Client: A methionine sits in a loop of this site, next to a glutamine. The target is a DUF4325 domain-containing protein, and the binder is a nanobody.

Target sequence: MKETIKKSVYQIVGNSLCVEADDGLKVSAIVSEFIKNKQPIDLSFLNVQMLTSAFLNTAIGILYRDFSENDIKEYLSVSDIDATDAVLLKRVVSTAKIFYSDPDRIRNSLKEVLEESK

Starting nanobody: EVQLVESGGGLVKPGGSLRLSCAASGFTSEVLIMAWFRQAPGKEREFVSKIRRDGSISYADSVKGRFTISRDNAKNSLYLQMNSLRAEDTAVYYCARLVVIDGREKVIWGQGTLVTVSS

Predicted starting complex, target first:
């Protein structure tokens, strides 16, 4: 029997300001290890006072690059998030699912590199 | 560029009151959050209060019932009414904004105003 382990975003980041993409990577690194180990994790947003899409893209959105939606749904839950931040998170997740499932994503990235030479 | 300037700090006895103001100047940006933080000597900067664009308000537990955040959008200003002040409220108080500049969310800080609560 595996119990869900609660992890505080505030404690992982060390700051109530969850606004920088680099800080989001700290969160996704931890969550990734839990998903790899098939260990349920609950991310608590208690004491998070500012939250941005830049942070959430790297904290949670990037998980859809490396893991299936089913694995993320099975092992990752979120708690203690206010209604406004929850709307932001839903948008980030929806966008990430589309972006990382799009087979043209790699082709579009190559197109952008070639167009930078203009 | 947006600049934030706090005022209203000073020395006050325990049980007293102060009203802090934060005026914004420069280009107007889309403002998502206006907030107060504080930093006591030797401690990390901590959250005090915020107001979101939709008007929703949050307070740190340590100040609930004693502090009141408000804004005046016409004057592009943020306020903090501090009542029933205690020695542990002694800190430099900073205003902050979460804004959107060139499609990116950024935090802008004021320079701070000192509040000292002492007999």
């Amino acid at each position: 029997m595996k119990e869900t382990i609660k992890k505080s975003v505030y404690q992982i980041v060390g700051n109530s300001l969850c606004v920088e993409a680099d800080d989001g990577l700290k969160v996704s690194a931890i969550v990734s290890e839990f998903i790899k180990n098939k260990q349920p994790i609950d991310l608590s947003f208690l004491n998070v006072q500012m939250l941005t899409s830049a942070f959430l893209n790297t904290a949670i959105g990037i998980l859809y690059r490396d893991f299936s939606e089913n694995d993320i749904k099975e092992y990752l839950s979120v708690s203690d998030i206010d209604a406004t931040d929850a709307v932001l998170l839903k948008r980030v997740v929806s966008t990430a699912k589309i972006f990382y499932s799009d087979p043209d994503r790699i082709r579009n990235s190559l197109k952008e590199v070639l167009e930078e030479s203009k | 560029e947006v600049q934030l300037v706090e005022s209203g700090g000073g020395l006050v006895k325990p049980g007293g009151s102060l009203r802090l103001s934060c005026a914004a100047s420069g280009f107007t940006s889309e403002v998502l959050i206006m907030a107060w933080f504080r930093q006591a000597p030797g401690k990390e900067r901590e959250f005090v209060s915020k107001i979101r664009r939709d008007g929703s308000i949050s307070y740190a537990d340590s100040v609930k019932g004693r502090f009141t955040i408000s804004r005046d959008n016409a004057k592009n200003s943020l306020y903090l009414q501090m009542n029933s002040l205690r020695a542990e409220d002694t800190a430099v108080y900073y205003c902050a904004r979460l804004v959107v500049i060139d499609g990116r969310e950024k935090v802008i800080w004021g320079q701070g105003t000192l509040v000292t609560v002492s007999s």

How should I read the comparisons?

Consultant: Every structure and binding effect here is predicted by computation, and none is measured in a laboratory. Each candidate is compared with the parent sequence, meaning the best design so far. All changes are in the binder, and numbering runs sequentially along each chain, without an antibody scheme.

Client: The first candidate has lysine in place of Arg52 in CDR2. The arginine forms salt bridges with target Asp82 and Asp85 and rests against target Thr84. What happens?

Consultant: Predicted affinity is higher, and this becomes the parent sequence. Lys52 keeps both salt bridges and gives up the threonine contact. A slimmer positive side chain may fit this acidic patch more comfortably.

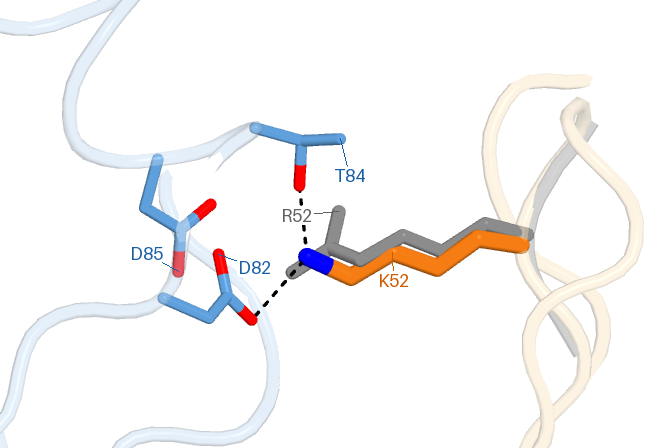
Lysine in place of Arg52, with the old side chain gray, the new one orange, and target Asp82, Thr84 and Asp85 blue. Dashes in these pictures mark polar contacts in a single prediction; the description keeps to bonds found in a majority of the models.

Client: What about tryptophan in place of Leu98 and glutamine in place of Glu105, both in CDR3? The leucine lies against target Met50 and Thr52, while the glutamate touches target Thr52 and hydrogen-bonds to target Ser53.

Consultant: Predicted affinity is far lower, so neither change stays. The model finds no reliable binding position. Tryptophan may be too bulky beside the methionine, but the two effects cannot be separated.

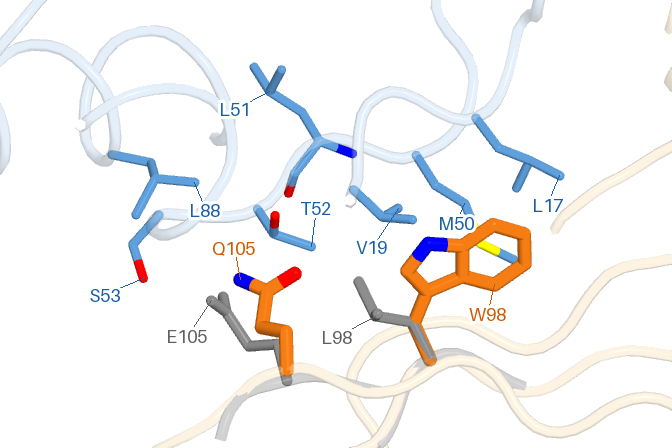
Tryptophan in place of Leu98 and glutamine in place of Glu105, overlaid on the parent's pose near target Met50, Thr52 and Ser53.

Client: Next come threonine in place of Lys50 in CDR2 and glutamate in place of Arg97 in CDR3. The lysine hydrogen-bonds to the backbone and side chain of target Gln49, and the arginine grazes target Met50.

Consultant: The pair is dropped, with much lower predicted affinity and no dependable pose. Threonine is probably too short to reach the glutamine, and reversing the charge at 97 could unsettle CDR3.

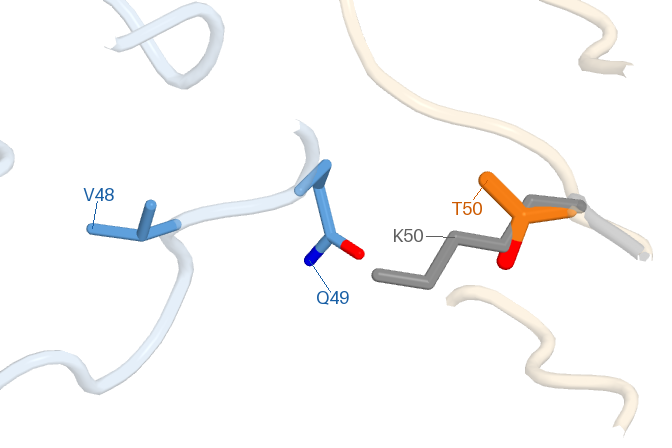
Threonine in place of Lys50, overlaid on the parent's pose beside target Val48 and Gln49.

Client: And tyrosine in place of Arg104, a CDR3 residue with no steady target contact?

Consultant: Predicted affinity is essentially unchanged, and the parent sequence stays. Tyrosine finds no lasting partner either, which may be why the swap matters little in this loop arrangement.

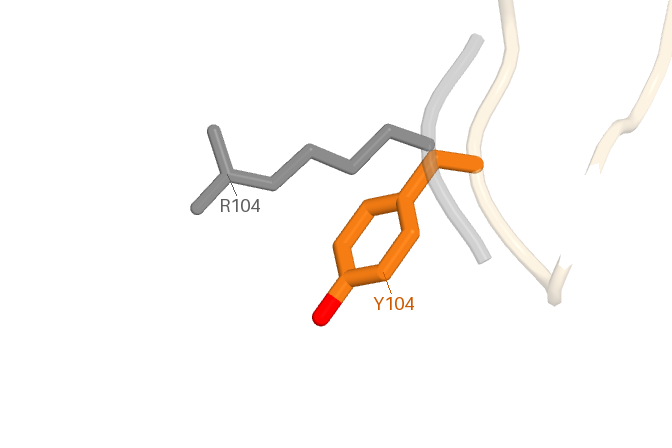
Tyrosine in place of Arg104, with no target residue close enough to draw.

Client: Suppose CDR2 takes arginine in place of Lys52 and threonine in place of Ile57. The lysine pairs with target Asp82 and Asp85, while the isoleucine has no regular partner.

Consultant: That gives lower predicted affinity, and neither is kept. Arginine keeps the salt bridges and regains target Thr84, but binder Glu105 loses its hydrogen bond to the backbone of target Ser53. This agrees with the earlier preference for lysine, although Thr57 may contribute.

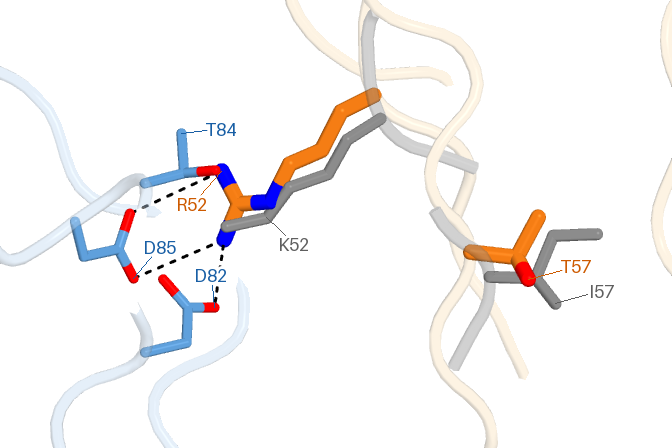
Arginine in place of Lys52 and threonine in place of Ile57, with target Asp82, Thr84 and Asp85.

Client: Another candidate has valine in place of Leu98, lysine in place of Glu105 and threonine in place of Val107. On the target, these CDR3 residues meet Met50 and Thr52, Thr52 and Ser53, and Val19 and Met50, respectively.

Consultant: Predicted affinity is far lower, and the parent sequence stands. No convincing complex emerges. Shortening one nonpolar side chain and making another polar may uncover the methionine, though the charge reversal could also be responsible.

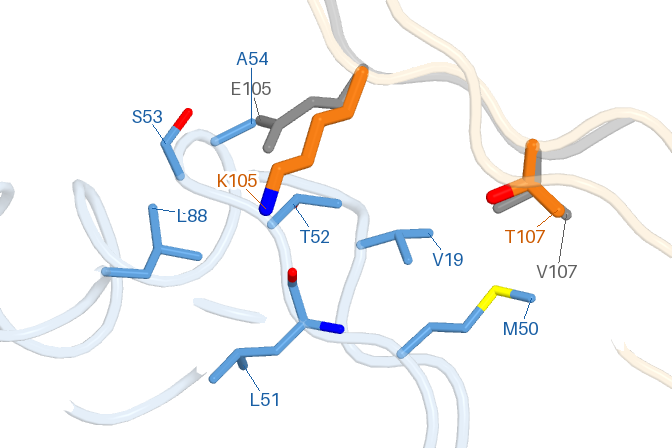
Lysine in place of Glu105 and threonine in place of Val107, overlaid on the parent's pose near target Val19, Met50, Thr52 and Ser53.

Client: How about serine in place of Asp54 in CDR2, with threonine in place of Glu105? The aspartate only brushes target Thr84, and the glutamate engages target Thr52 and Ser53.

Consultant: Predicted affinity comes out lower, so both are set aside. Ser54 has no stable contact, while Thr105 hydrogen-bonds to target Ser53 and touches target Leu88. Binder Phe37 gains target Met50, and binder Glu44 bonds to target Asn15. However, binder Lys52 loses target Asp85 and binder Val107 loses target Met50, and these losses may outweigh the gains.

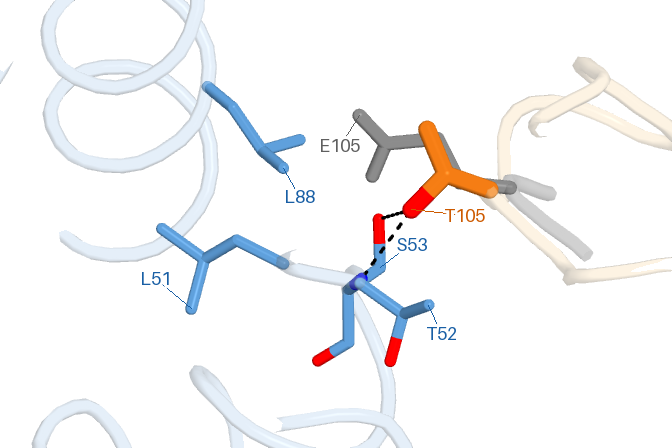
Threonine in place of Glu105 near target Thr52, Ser53 and Leu88, with the parent overlaid on the new pose.

Client: What of methionine in place of Ile33 in CDR1, plus valine in place of Arg97? The isoleucine sits against target Met50, which the arginine scarcely reaches.

Consultant: Much lower predicted affinity rules this pair out. Met33 still meets target Met50, and Val97 has no steady contact. The contacts do not explain a drop this large.

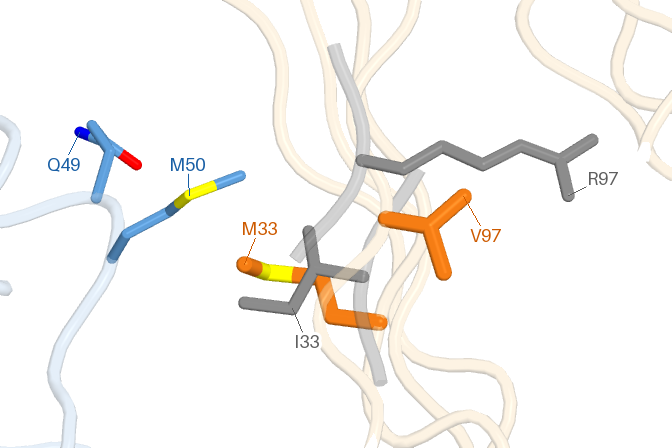
Methionine in place of Ile33 and valine in place of Arg97, with target Gln49 and Met50.

Client: Then there is threonine in place of Lys106, a CDR3 residue with no consistent hold on the target.

Consultant: Predicted affinity is lower, and the parent sequence is retained. Thr106 makes no lasting contact either, yet binder Lys52 loses its salt bridge to target Asp85. The cost seems indirect, perhaps through a shift in how the nanobody sits.

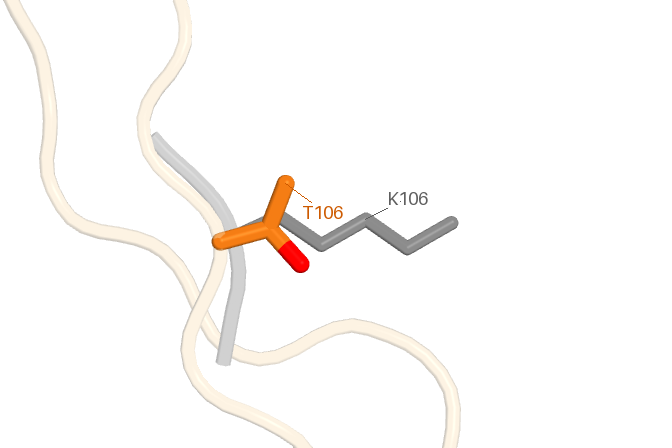
Threonine in place of Lys106, with the parent overlaid on the new pose and no target residue near enough to draw.

Client: What if threonine in place of Lys106 comes with asparagine in place of Glu105, the residue contacting target Thr52 and Ser53?

Consultant: Predicted affinity is higher, and both changes enter the parent sequence. Asn105 rests on target Leu88 and uses its backbone to hydrogen-bond with both the backbone and side chain of target Ser53. Thr106 just grazes target Thr52. In the binder framework, Phe37 gains target Met50, while Glu44 and the Arg45 backbone bond to target Asn15. The bridge to target Asp85 is again lost.

Since Thr106 alone is unfavorable, asparagine appears to supply the gain, at least in this pairing. Its backbone-to-backbone bond, absent with threonine at 105, may be what distinguishes it.

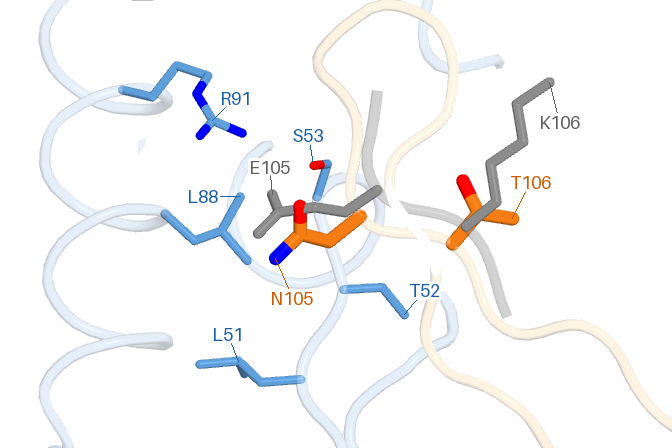
Asparagine in place of Glu105 and threonine in place of Lys106 near target Thr52, Ser53 and Leu88, with the parent overlaid on the new pose.

Client: Now take arginine in place of Lys52, arginine in place of Val100 and glutamine in place of Asn105. The lysine pairs with target Asp82, the CDR3 valine has no steady partner, and the asparagine meets target Ser53 and Leu88.

Consultant: Predicted affinity is far lower, so none carries forward. The binder cannot be placed with confidence. Arginine at 52 is already suspect, and glutamine's extra length may disturb the fit at the serine, but no change is isolated.

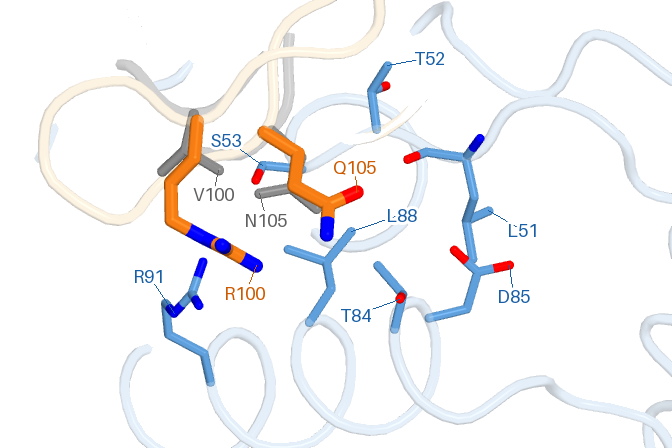
Glutamine in place of Asn105 and arginine in place of Val100, overlaid on the parent's pose near target Ser53, Asp85, Leu88 and Arg91.

Client: Consider phenylalanine in place of Ser29, glutamine in place of Met34 and tyrosine in place of Arg104. The first two, in CDR1, lack stable target contacts, while the arginine now leans on target Ser53.

Consultant: This candidate has higher predicted affinity and becomes the parent sequence. Tyr104 also leans on that serine, Phe29 and Gln34 find no regular partners, and binder Arg45 loses contact with target Leu17. The contacts leave the gain unexplained. Tyrosine alone is neutral in an earlier parent, so the credit stays with the group.

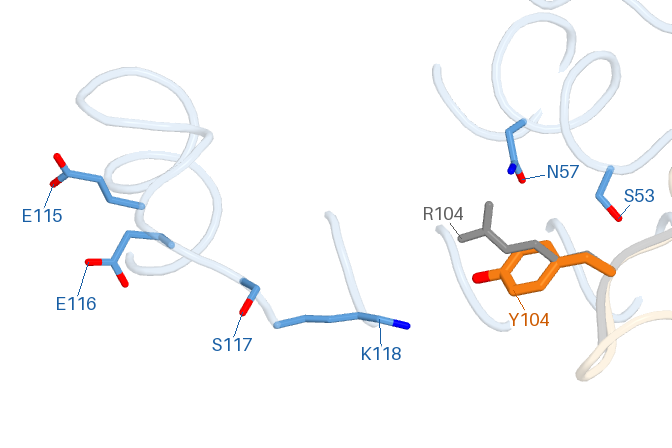
Tyrosine in place of Arg104, with target Ser53, Asn57 and Glu115 through Lys118.

Client: What follows from glycine in place of Phe29, glycine in place of Asp102 in CDR3, and glutamate in place of Asn105? Only the asparagine has steady contacts, with target Ser53 and Leu88.

Consultant: Far lower predicted affinity follows, and all are discarded. Glu105 touches target Thr52 and still bonds to target Ser53, but without the backbone pairing. Binder Arg45, Gly103 and Tyr104 lose target Asn15, Arg91 and Ser53, respectively, although binder Val107 regains target Met50. Glutamate may reseat CDR3, and the glycines may loosen their loops.

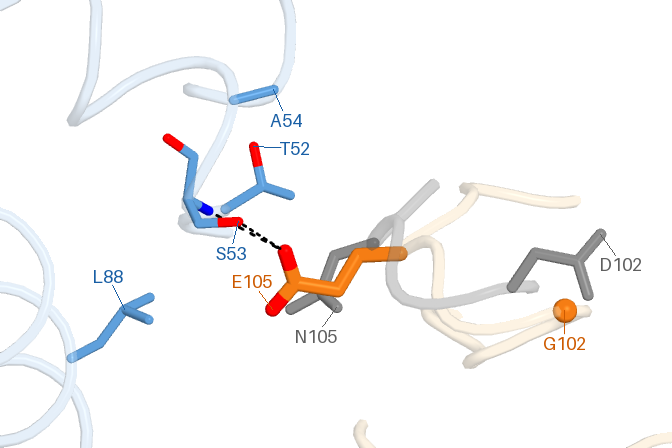
Glutamate in place of Asn105 and glycine in place of Asp102 near target Thr52, Ser53 and Leu88, with the parent overlaid on the new pose.

Client: And serine in place of Lys50, with tyrosine in place of Gly103 in CDR3? The lysine hydrogen-bonds to target Gln49, and the glycine's backbone to target Arg91.

Consultant: Predicted affinity is much lower, leaving the parent sequence as it is. Ser50 hardly reaches the glutamine, and Tyr103 lies against the arginine without the hydrogen bond. Binder Val107 trades target Val19 for target Met50, and binder Arg45 recovers target Leu17. The new packing apparently cannot replace the lost polar bonds.

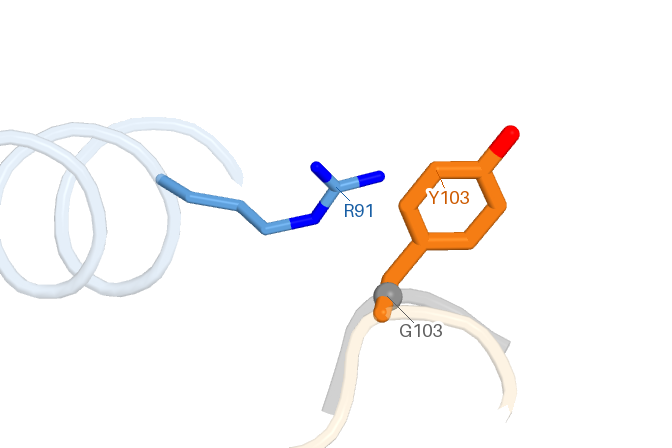
Tyrosine in place of Gly103, beside target Arg91.

Client: How does arginine in place of Lys52 fare with arginine in place of Tyr104? The lysine bridges to target Asp82, and the tyrosine touches target Ser53.

Consultant: With predicted affinity far lower, neither is adopted. There is no trustworthy pose to inspect. The result fits a preference for lysine at 52, though losing the aromatic ring could matter too.

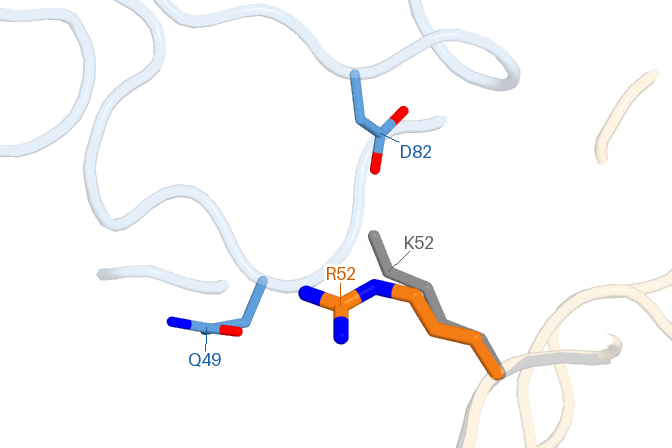
Arginine in place of Lys52, overlaid on the parent's pose with target Gln49 and Asp82.

Client: What about histidine in place of Tyr104 and lysine in place of Val107? The tyrosine contacts target Ser53, and the valine target Val19.

Consultant: Predicted affinity is much lower, and the parent sequence holds. The model settles on no clear binding arrangement. Burying a charge beside a nonpolar patch is a plausible cause, but histidine's share is unknown.

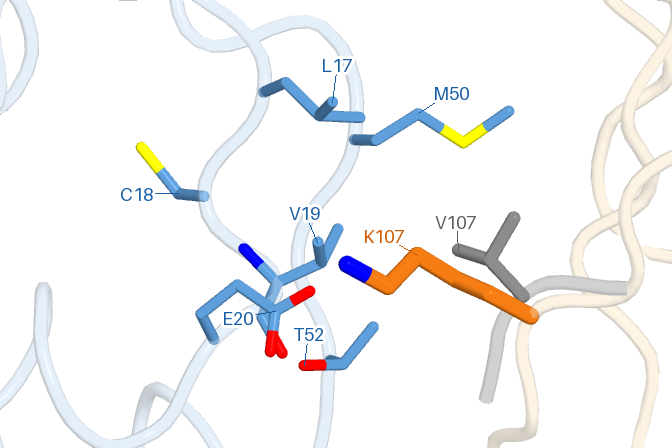
Lysine in place of Val107, overlaid on the parent's pose near target Leu17, Val19 and Met50.

Client: Which design is best overall?

Consultant: It is the one carrying Phe29, Gln34, Lys52, Tyr104, Asn105 and Thr106. Its predicted affinity is far higher than the starting nanobody's, and its interface is modelled with confidence.

Final sequence: EVQLVESGGGLVKPGGSLRLSCAASGFTFEVLIQAWFRQAPGKEREFVSKIKRDGSISYADSVKGRFTISRDNAKNSLYLQMNSLRAEDTAVYYCARLVVIDGYNTVIWGQGTLVTVSS

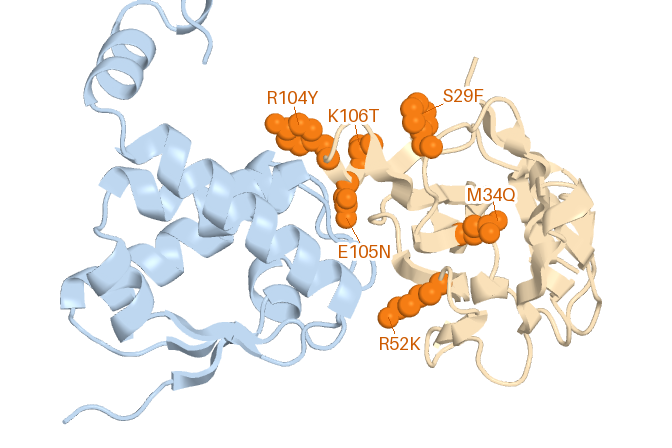
The whole final complex, with the target pale blue, the binder pale orange, and side chains that differ from the start as orange spheres.

Client: So what does this target want from a binder?

Consultant: The predictions favor nonpolar cover for target Met50, supplied by binder Ile33, Phe37 and Leu98. Alongside it, binder Phe37 and Trp109 cover target Leu17, and binder Val107 covers target Val19.

Around that core, they favor well-placed polar groups. Binder Lys50 offers a long hydrogen-bond donor to target Gln49, which also rests against binder Phe47, and binder Lys52 offers a positive charge to target Asp82. Binder Asn105 pairs backbones with target Ser53, binder Gly103 bonds to target Arg91, and binder Glu44 and Arg45 reach target Asn15. The clearest evidence supports lysine over arginine at 52 and asparagine over glutamate at 105.

They disfavor candidates that shorten binder Lys50, resize Leu98, replace Arg97, enlarge Gly103, or make Val107 polar or charged. Each of those warnings comes from combined changes, so the individual costs remain uncertain.